# A minibinder against a Sneathia thioredoxin

An isoleucine on a short loop between two strands marks this site on the thiol reductase thioredoxin from Sneathia. Beside it lie the target's sheet and a helix bearing lysine, methionine and leucine. The starting binder has 78 residues. Every structure here, and every verdict on binding, is a computational prediction rather than a measurement.

Target sequence: MTNYEEYLKFGSDSDKEKQVQMLKEINISSKYTDIIKSISSEKNLLIFAEPFCPDCRILVAIVERIRALNPNGINVEYLSREKNFGKLNMLSSDNRIPCVFRVDGIKIKKILEEYPSELEVTDEVKKEYREGKYTDLIIKVLLNALKSE

Starting binder: MSRLTRAQRRRVRRLVRRALAELGPDALEDGEVIDWQVFDLERKSNQDLIDWAEIGLEFAGPKLRRILNRILDIIRSN

Here is the predicted structure of the unmutated complex.
Amino acid sequence: MTNYEEYLKFGSDSDKEKQVQMLKEINISSKYTDIIKSISSEKNLLIFAEPFCPDCRILVAIVERIRALNPNGINVEYLSREKNFGKLNMLSSDNRIPCVFRVDGIKIKKILEEYPSELEVTDEVKKEYREGKYTDLIIKVLLNALKSE
Amino acid sequence: MSRLTRAQRRRVRRLVRRALAELGPDALEDGEVIDWQVFDLERKSNQDLIDWAEIGLEFAGPKLRRILNRILDIIRSN
């Protein structure tokens, strides 16, 4: 299983430093703590991401904060696009990263493809996204998927 | 890559049903990106089936792992 430490190796040392800094900087409201800890059954996330990608760095920072609060309930596997293009091509609409899928045995459900679907993506929204301004939206999308049976 | 024969497709479908039976009542609902209903063995490439089985193996317990490896054996015997 490819964890966060292995994910960090998908990029350069500079990319790794940017990812680590994003994990430190991201501000996650404490109002989600009890909800995250209440996720009782094992939930499996498959995430296509690479540290060079600023949108990936935001998503992965949020995912790792959520996983740390419930490590027994939430499992995460990271796949690079570079080494897993065939799998990304099979599962995604346009081979863009990051992508998040929930896996339950042989069933796979798309949770997030690049940006939350409720965003009207413009250049300004992308800039704000990379600054962490949509963290609550991303958390809500992820928690909705993780609480679903 | 060679396509599965009719007999091989029948065997794979049986194994997929067994894999679905290993899922509890908490299994993901219909409308998944990939499930057995969307997984048309006549239209999907062998590589798509391999990729799908490998994703399942990332998280599989012992029983599901055995089923998925048998599916892979059938595909790779072409």

Each candidate carries one or more binder substitutions and is compared with the incumbent, the best design so far.

## The binder's second and third helices

The first candidate is G56Q, at a second-helix glycine that only grazes the target's G105. With G56Q, the predicted hold on the target loosens. The glutamine hydrogen-bonds to the backbone of target I106 and rests against I106 and I108, but binder I55 loses target V103. The longer side chain may gain its contacts by displacing its neighbour.

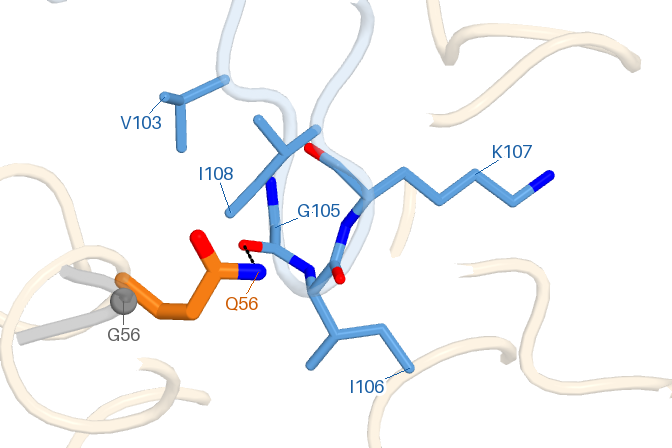
G56Q near target G105, I106 and I108, with the old side chain gray, the new one orange and target residues blue. The close-ups each come from a single predicted structure, whose polar contacts are dashed; the text counts only contacts that most of the models share.

I55R replaces an isoleucine nestled among target L46, K87, L91, V103 and I108. This variant is predicted to bind far worse. It has no reliable placement on the target, probably because a charge is costly in a largely hydrophobic patch.

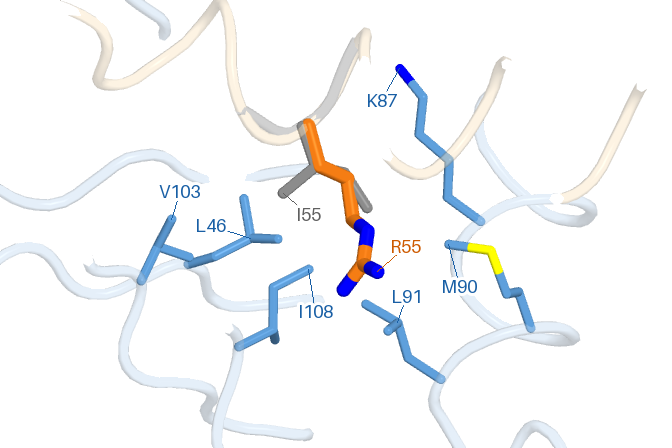
I55R laid onto the incumbent's pose, among target L46, K87, L91, V103 and I108.

L64K alters a third-helix leucine that lies against target G105. Its computed affinity falls far behind the incumbent's, and the binding mode becomes uncertain. Glycine leaves the loop backbone exposed, and leucine likely covers it better than a flexible, charged lysine.

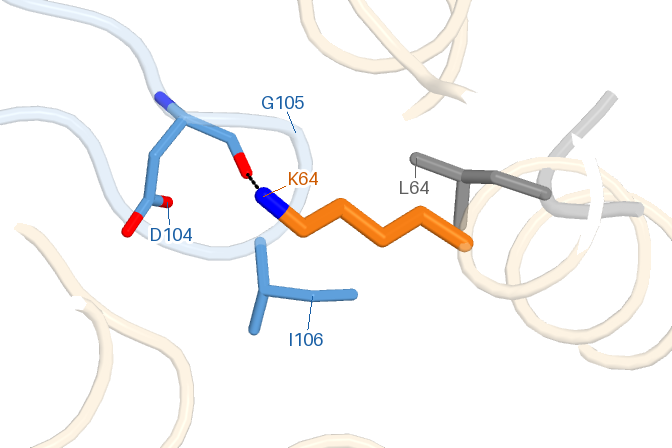
L64K beside target D104, G105 and I106.

W52H changes a second-helix tryptophan that touches target M90 and I106 and hydrogen-bonds to the I106 backbone. The modelled hold tightens, and this candidate becomes the incumbent. Histidine keeps those interactions and adds target I108. The pose shifts: binder Q37 forms a backbone hydrogen bond with target I108, D35 reaches target K109 and D48 reaches target M90, while binder L28 releases target R102, D104 and K107. The smaller ring may let the binder's strand settle against the target's.

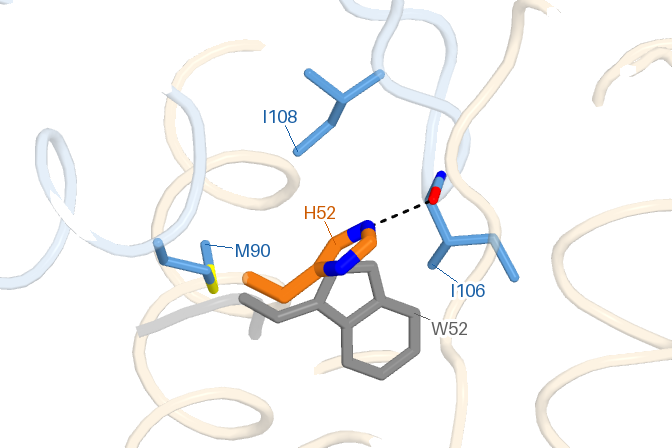
W52H with target M90, I106 and I108.

## Position 59 and the target's sheet

F59D replaces a second-helix phenylalanine that contacts target M1, N44, N75, E77 and V103. The prediction is far weaker binding, with no dependable pose. Aspartate gives up the ring's broad surface and would bring a negative charge near target E77.

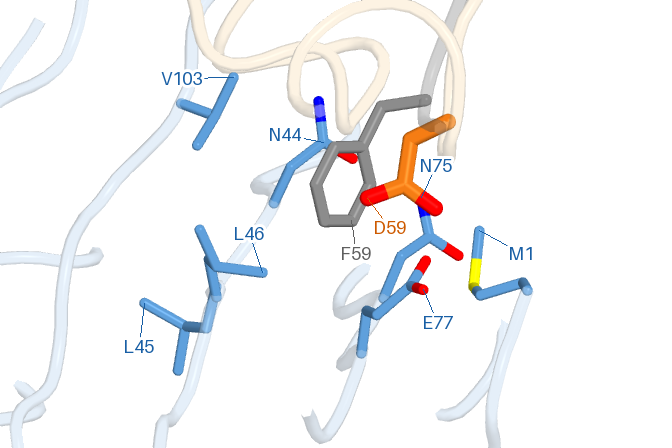
F59D laid onto the incumbent's pose, near target N44, E77 and V103.

F59I puts a branched hydrocarbon in place of the same ring. Its expected affinity is far below the incumbent's, and its placement is unresolved. Hydrophobicity alone appears insufficient here.

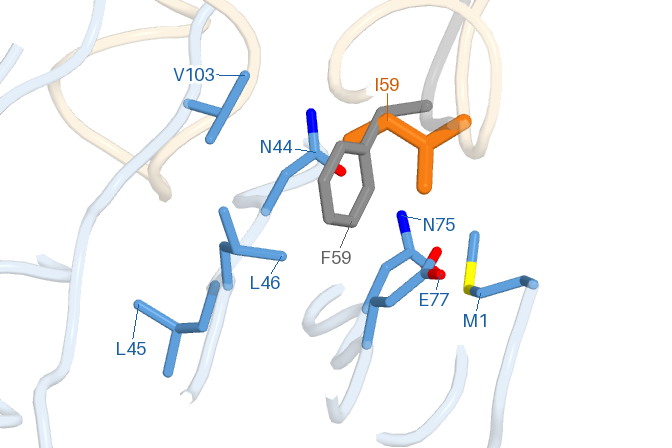
F59I laid onto the incumbent's pose, near target N44, E77 and V103.

F59L moves the branch one carbon further out. The predicted hold loosens sharply, again without a trustworthy pose. All three replacements lack a flat aromatic face, which suggests that this stretch of sheet needs phenylalanine's shape and reach.

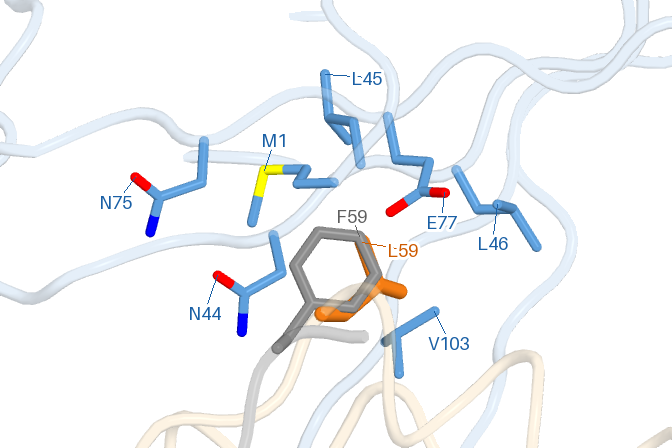
F59L laid onto the incumbent's pose, near target N44, E77 and V103.

## The binder's strand

Q37M changes a strand residue that touches target L91 and pairs its backbone with target I108. This variant is computed to bind far worse, and no clear binding mode emerges. Methionine could make the same backbone bond, so the glutamine side chain may itself help position the strand.

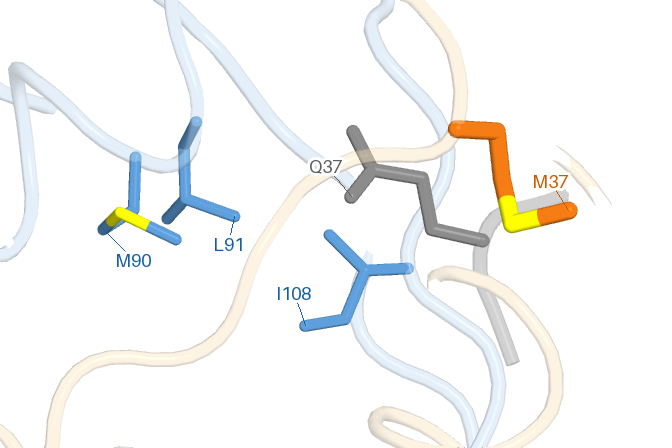
Q37M near target M90, L91 and I108.

D35E lengthens an acidic strand residue lying against target K109. Its predicted affinity comes out ahead, making it the incumbent. Glutamate touches the same lysine. Its extra reach may suit that positive neighbour, but the contacts alone do not explain the gain.

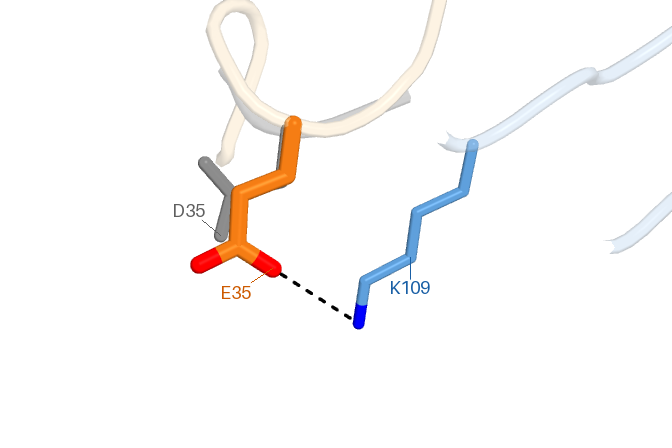
D35E beside target K109.

## Across the strand and second helix

The next candidate combines E35W, K44D and I55E. Binder E35 touches target K109, the binder's loop residue K44 brushes target M90, and I55 sits among target L46, K87, V103 and I108. With these substitutions, the modelled hold loosens. The pose is different: W35 lies against target L46, V103, I106 and I108 and pairs its backbone with I106, D44 forms a salt bridge with target K87, and E55 only skims target G105 and I106. Tryptophan seems to take over the patch that a charged position 55 vacates, though no single substitution can be blamed.

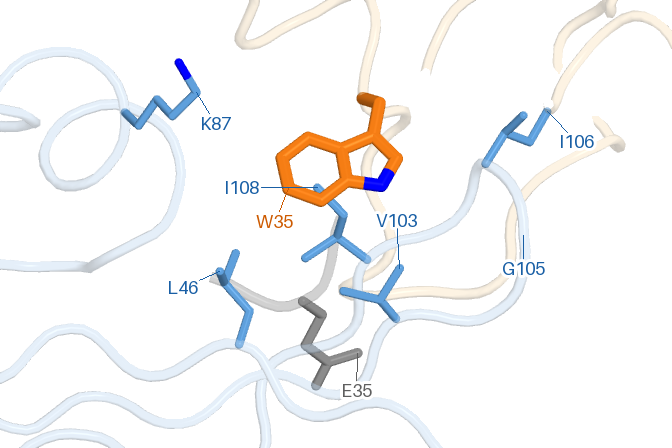
E35W with the old binder laid onto the new pose, near target L46, V103, I106 and I108.

G56A, E58F and K63R also come together. Binder G56 grazes target V103 and G105, E58 sits against the like-charged target E77, and K63 has no lasting target contact. The variant is predicted to bind better and becomes the incumbent. F58 spreads over target L46, E77 and L79, A56 adds a light touch on target I106, and R63 stays clear. Binder D51 gains a salt bridge with target K87, and I55 gains target L91. Trading repulsion for nonpolar contact at position 58 is a plausible cause, and alanine favors helices, but their contributions cannot be separated.

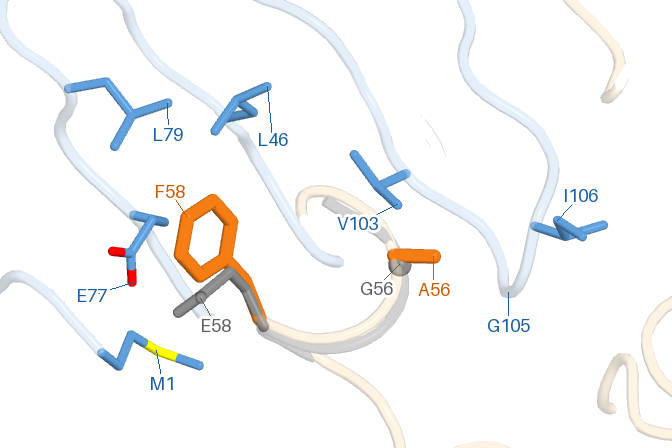
E58F and G56A with target L46, E77, L79, V103, G105 and I106.

## Around the rim and along the sheet

R43G removes a loop arginine that has no persistent contact with the target. Its computed affinity comes out behind. The glycine makes no contact either, but binder F39 and L68 lose target I106 while A56 leans on it more fully. A floppier loop may unsettle the residues that enclose I106.

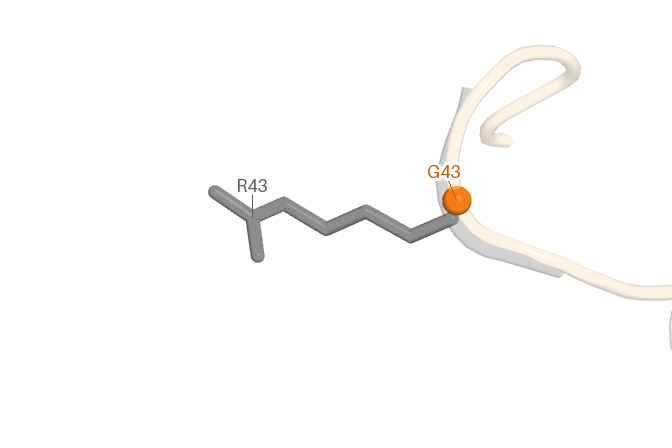
R43G, with no target residue near enough to draw.

A21R changes a first-helix alanine that does not engage the target. The predicted hold is about the same, so the incumbent stays. Arginine finds no partner either, as fits a position outside the interface.

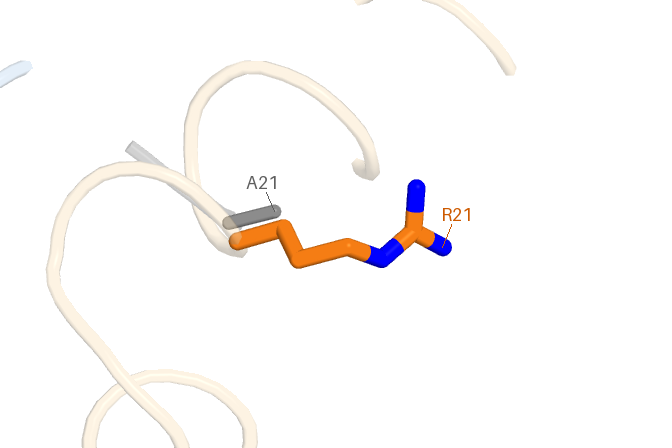
A21R, with no target residue near enough to draw.

F59I returns, now with F58 next door, replacing the ring that touches target M1, N44, N75, E77 and V103. The variant is expected to bind far worse, and its pose is undetermined. The neighbouring phenylalanine apparently cannot stand in for this one.

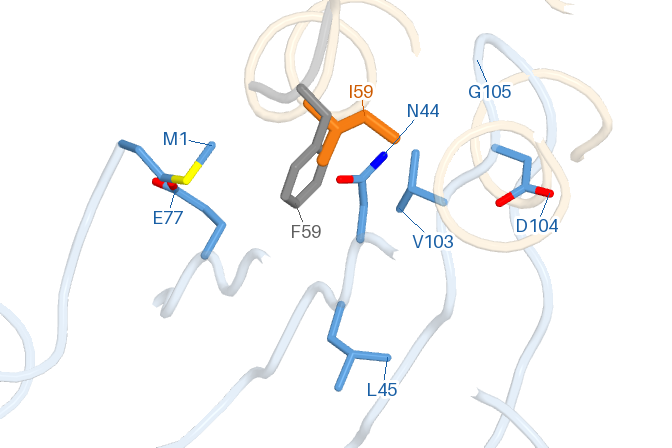
F59I laid onto the incumbent's pose, near target N44, E77 and V103.

V33W enlarges a loop valine that has no stable target contact in the incumbent. Predicted affinity comes out about even, and the substitution is not kept. Tryptophan also stays off the target, and binder F59 loses target M1, seemingly at little cost.

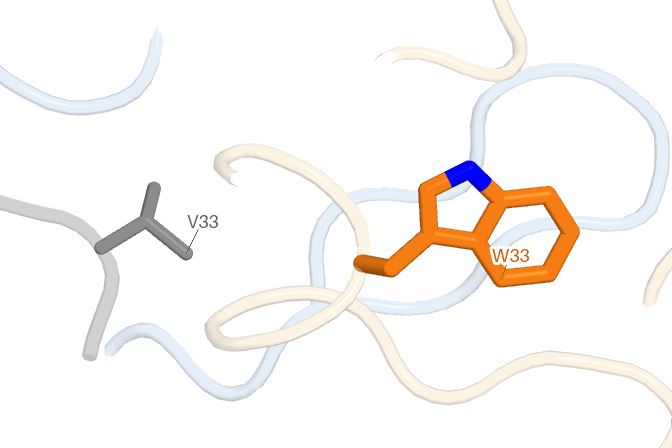
V33W with the old binder laid onto the new pose and no target residue near enough to draw.

E29D, Q37N and F59M make up the next candidate. Binder E29, in a loop, has no regular target partner. Q37 touches target L91 and I108 and hydrogen-bonds to both backbones, while F59 covers its usual patch of sheet. The modelled hold loosens greatly. D29 remains unengaged, N37 loses its contacts, and M59 meets target N44, L45, V76, E77 and V103. Binder W36 leaves target D104, K107 and K109, although L28 picks up target K107 and E54 rests against target K87. The loss cannot be assigned to one substitution, but it agrees with the earlier results at positions 37 and 59.

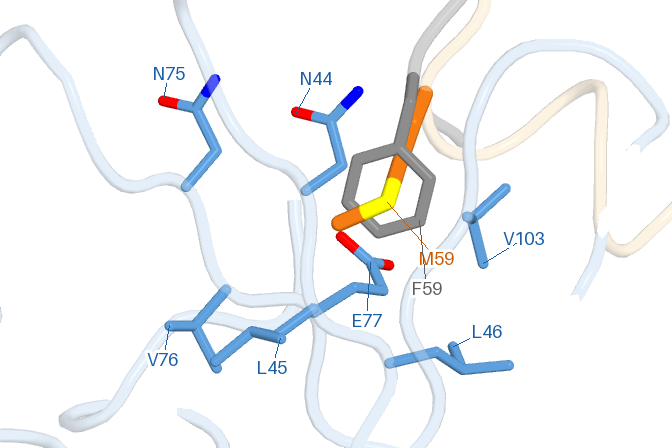
F59M near target N44, L45, V76, E77 and V103.

## The whole interface

The best design carries D35E, W52H, G56A, E58F and K63R. It is predicted to bind far better than the start, with a confidently modelled interface.

Final binder: MSRLTRAQRRRVRRLVRRALAELGPDALEDGEVIEWQVFDLERKSNQDLIDHAEIALFFAGPRLRRILNRILDIIRSN

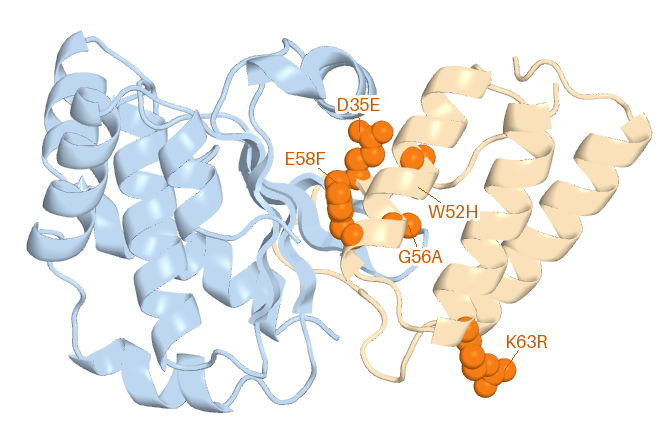
The final complex, with the target pale blue, the binder pale orange and the side chains that differ from the start as orange spheres.

The predictions favor a binder that surrounds the target's G105–K107 loop with nonpolar side chains, here A19, L20, L23, F39, L64 and L68. Histidine is preferred to tryptophan at position 52, where it bonds to the target's I106 backbone. On the binder's strand, Q37 pairs with target I108, W36 lies against target K107 and K109, and glutamate is favored over aspartate at 35.

Along the second helix, the predictions favor hydrophobic I55 on the target's L46, V103 and I108 patch, aromatic F59 on the sheet, and acidic D51 and E54 beside target K87. A small residue at 56 and phenylalanine at 58 are supported as part of a combination. The changes to avoid are charge at 55 or 64, loss of the ring at 59, replacement of Q37, glutamine at 56 and glycine at 43.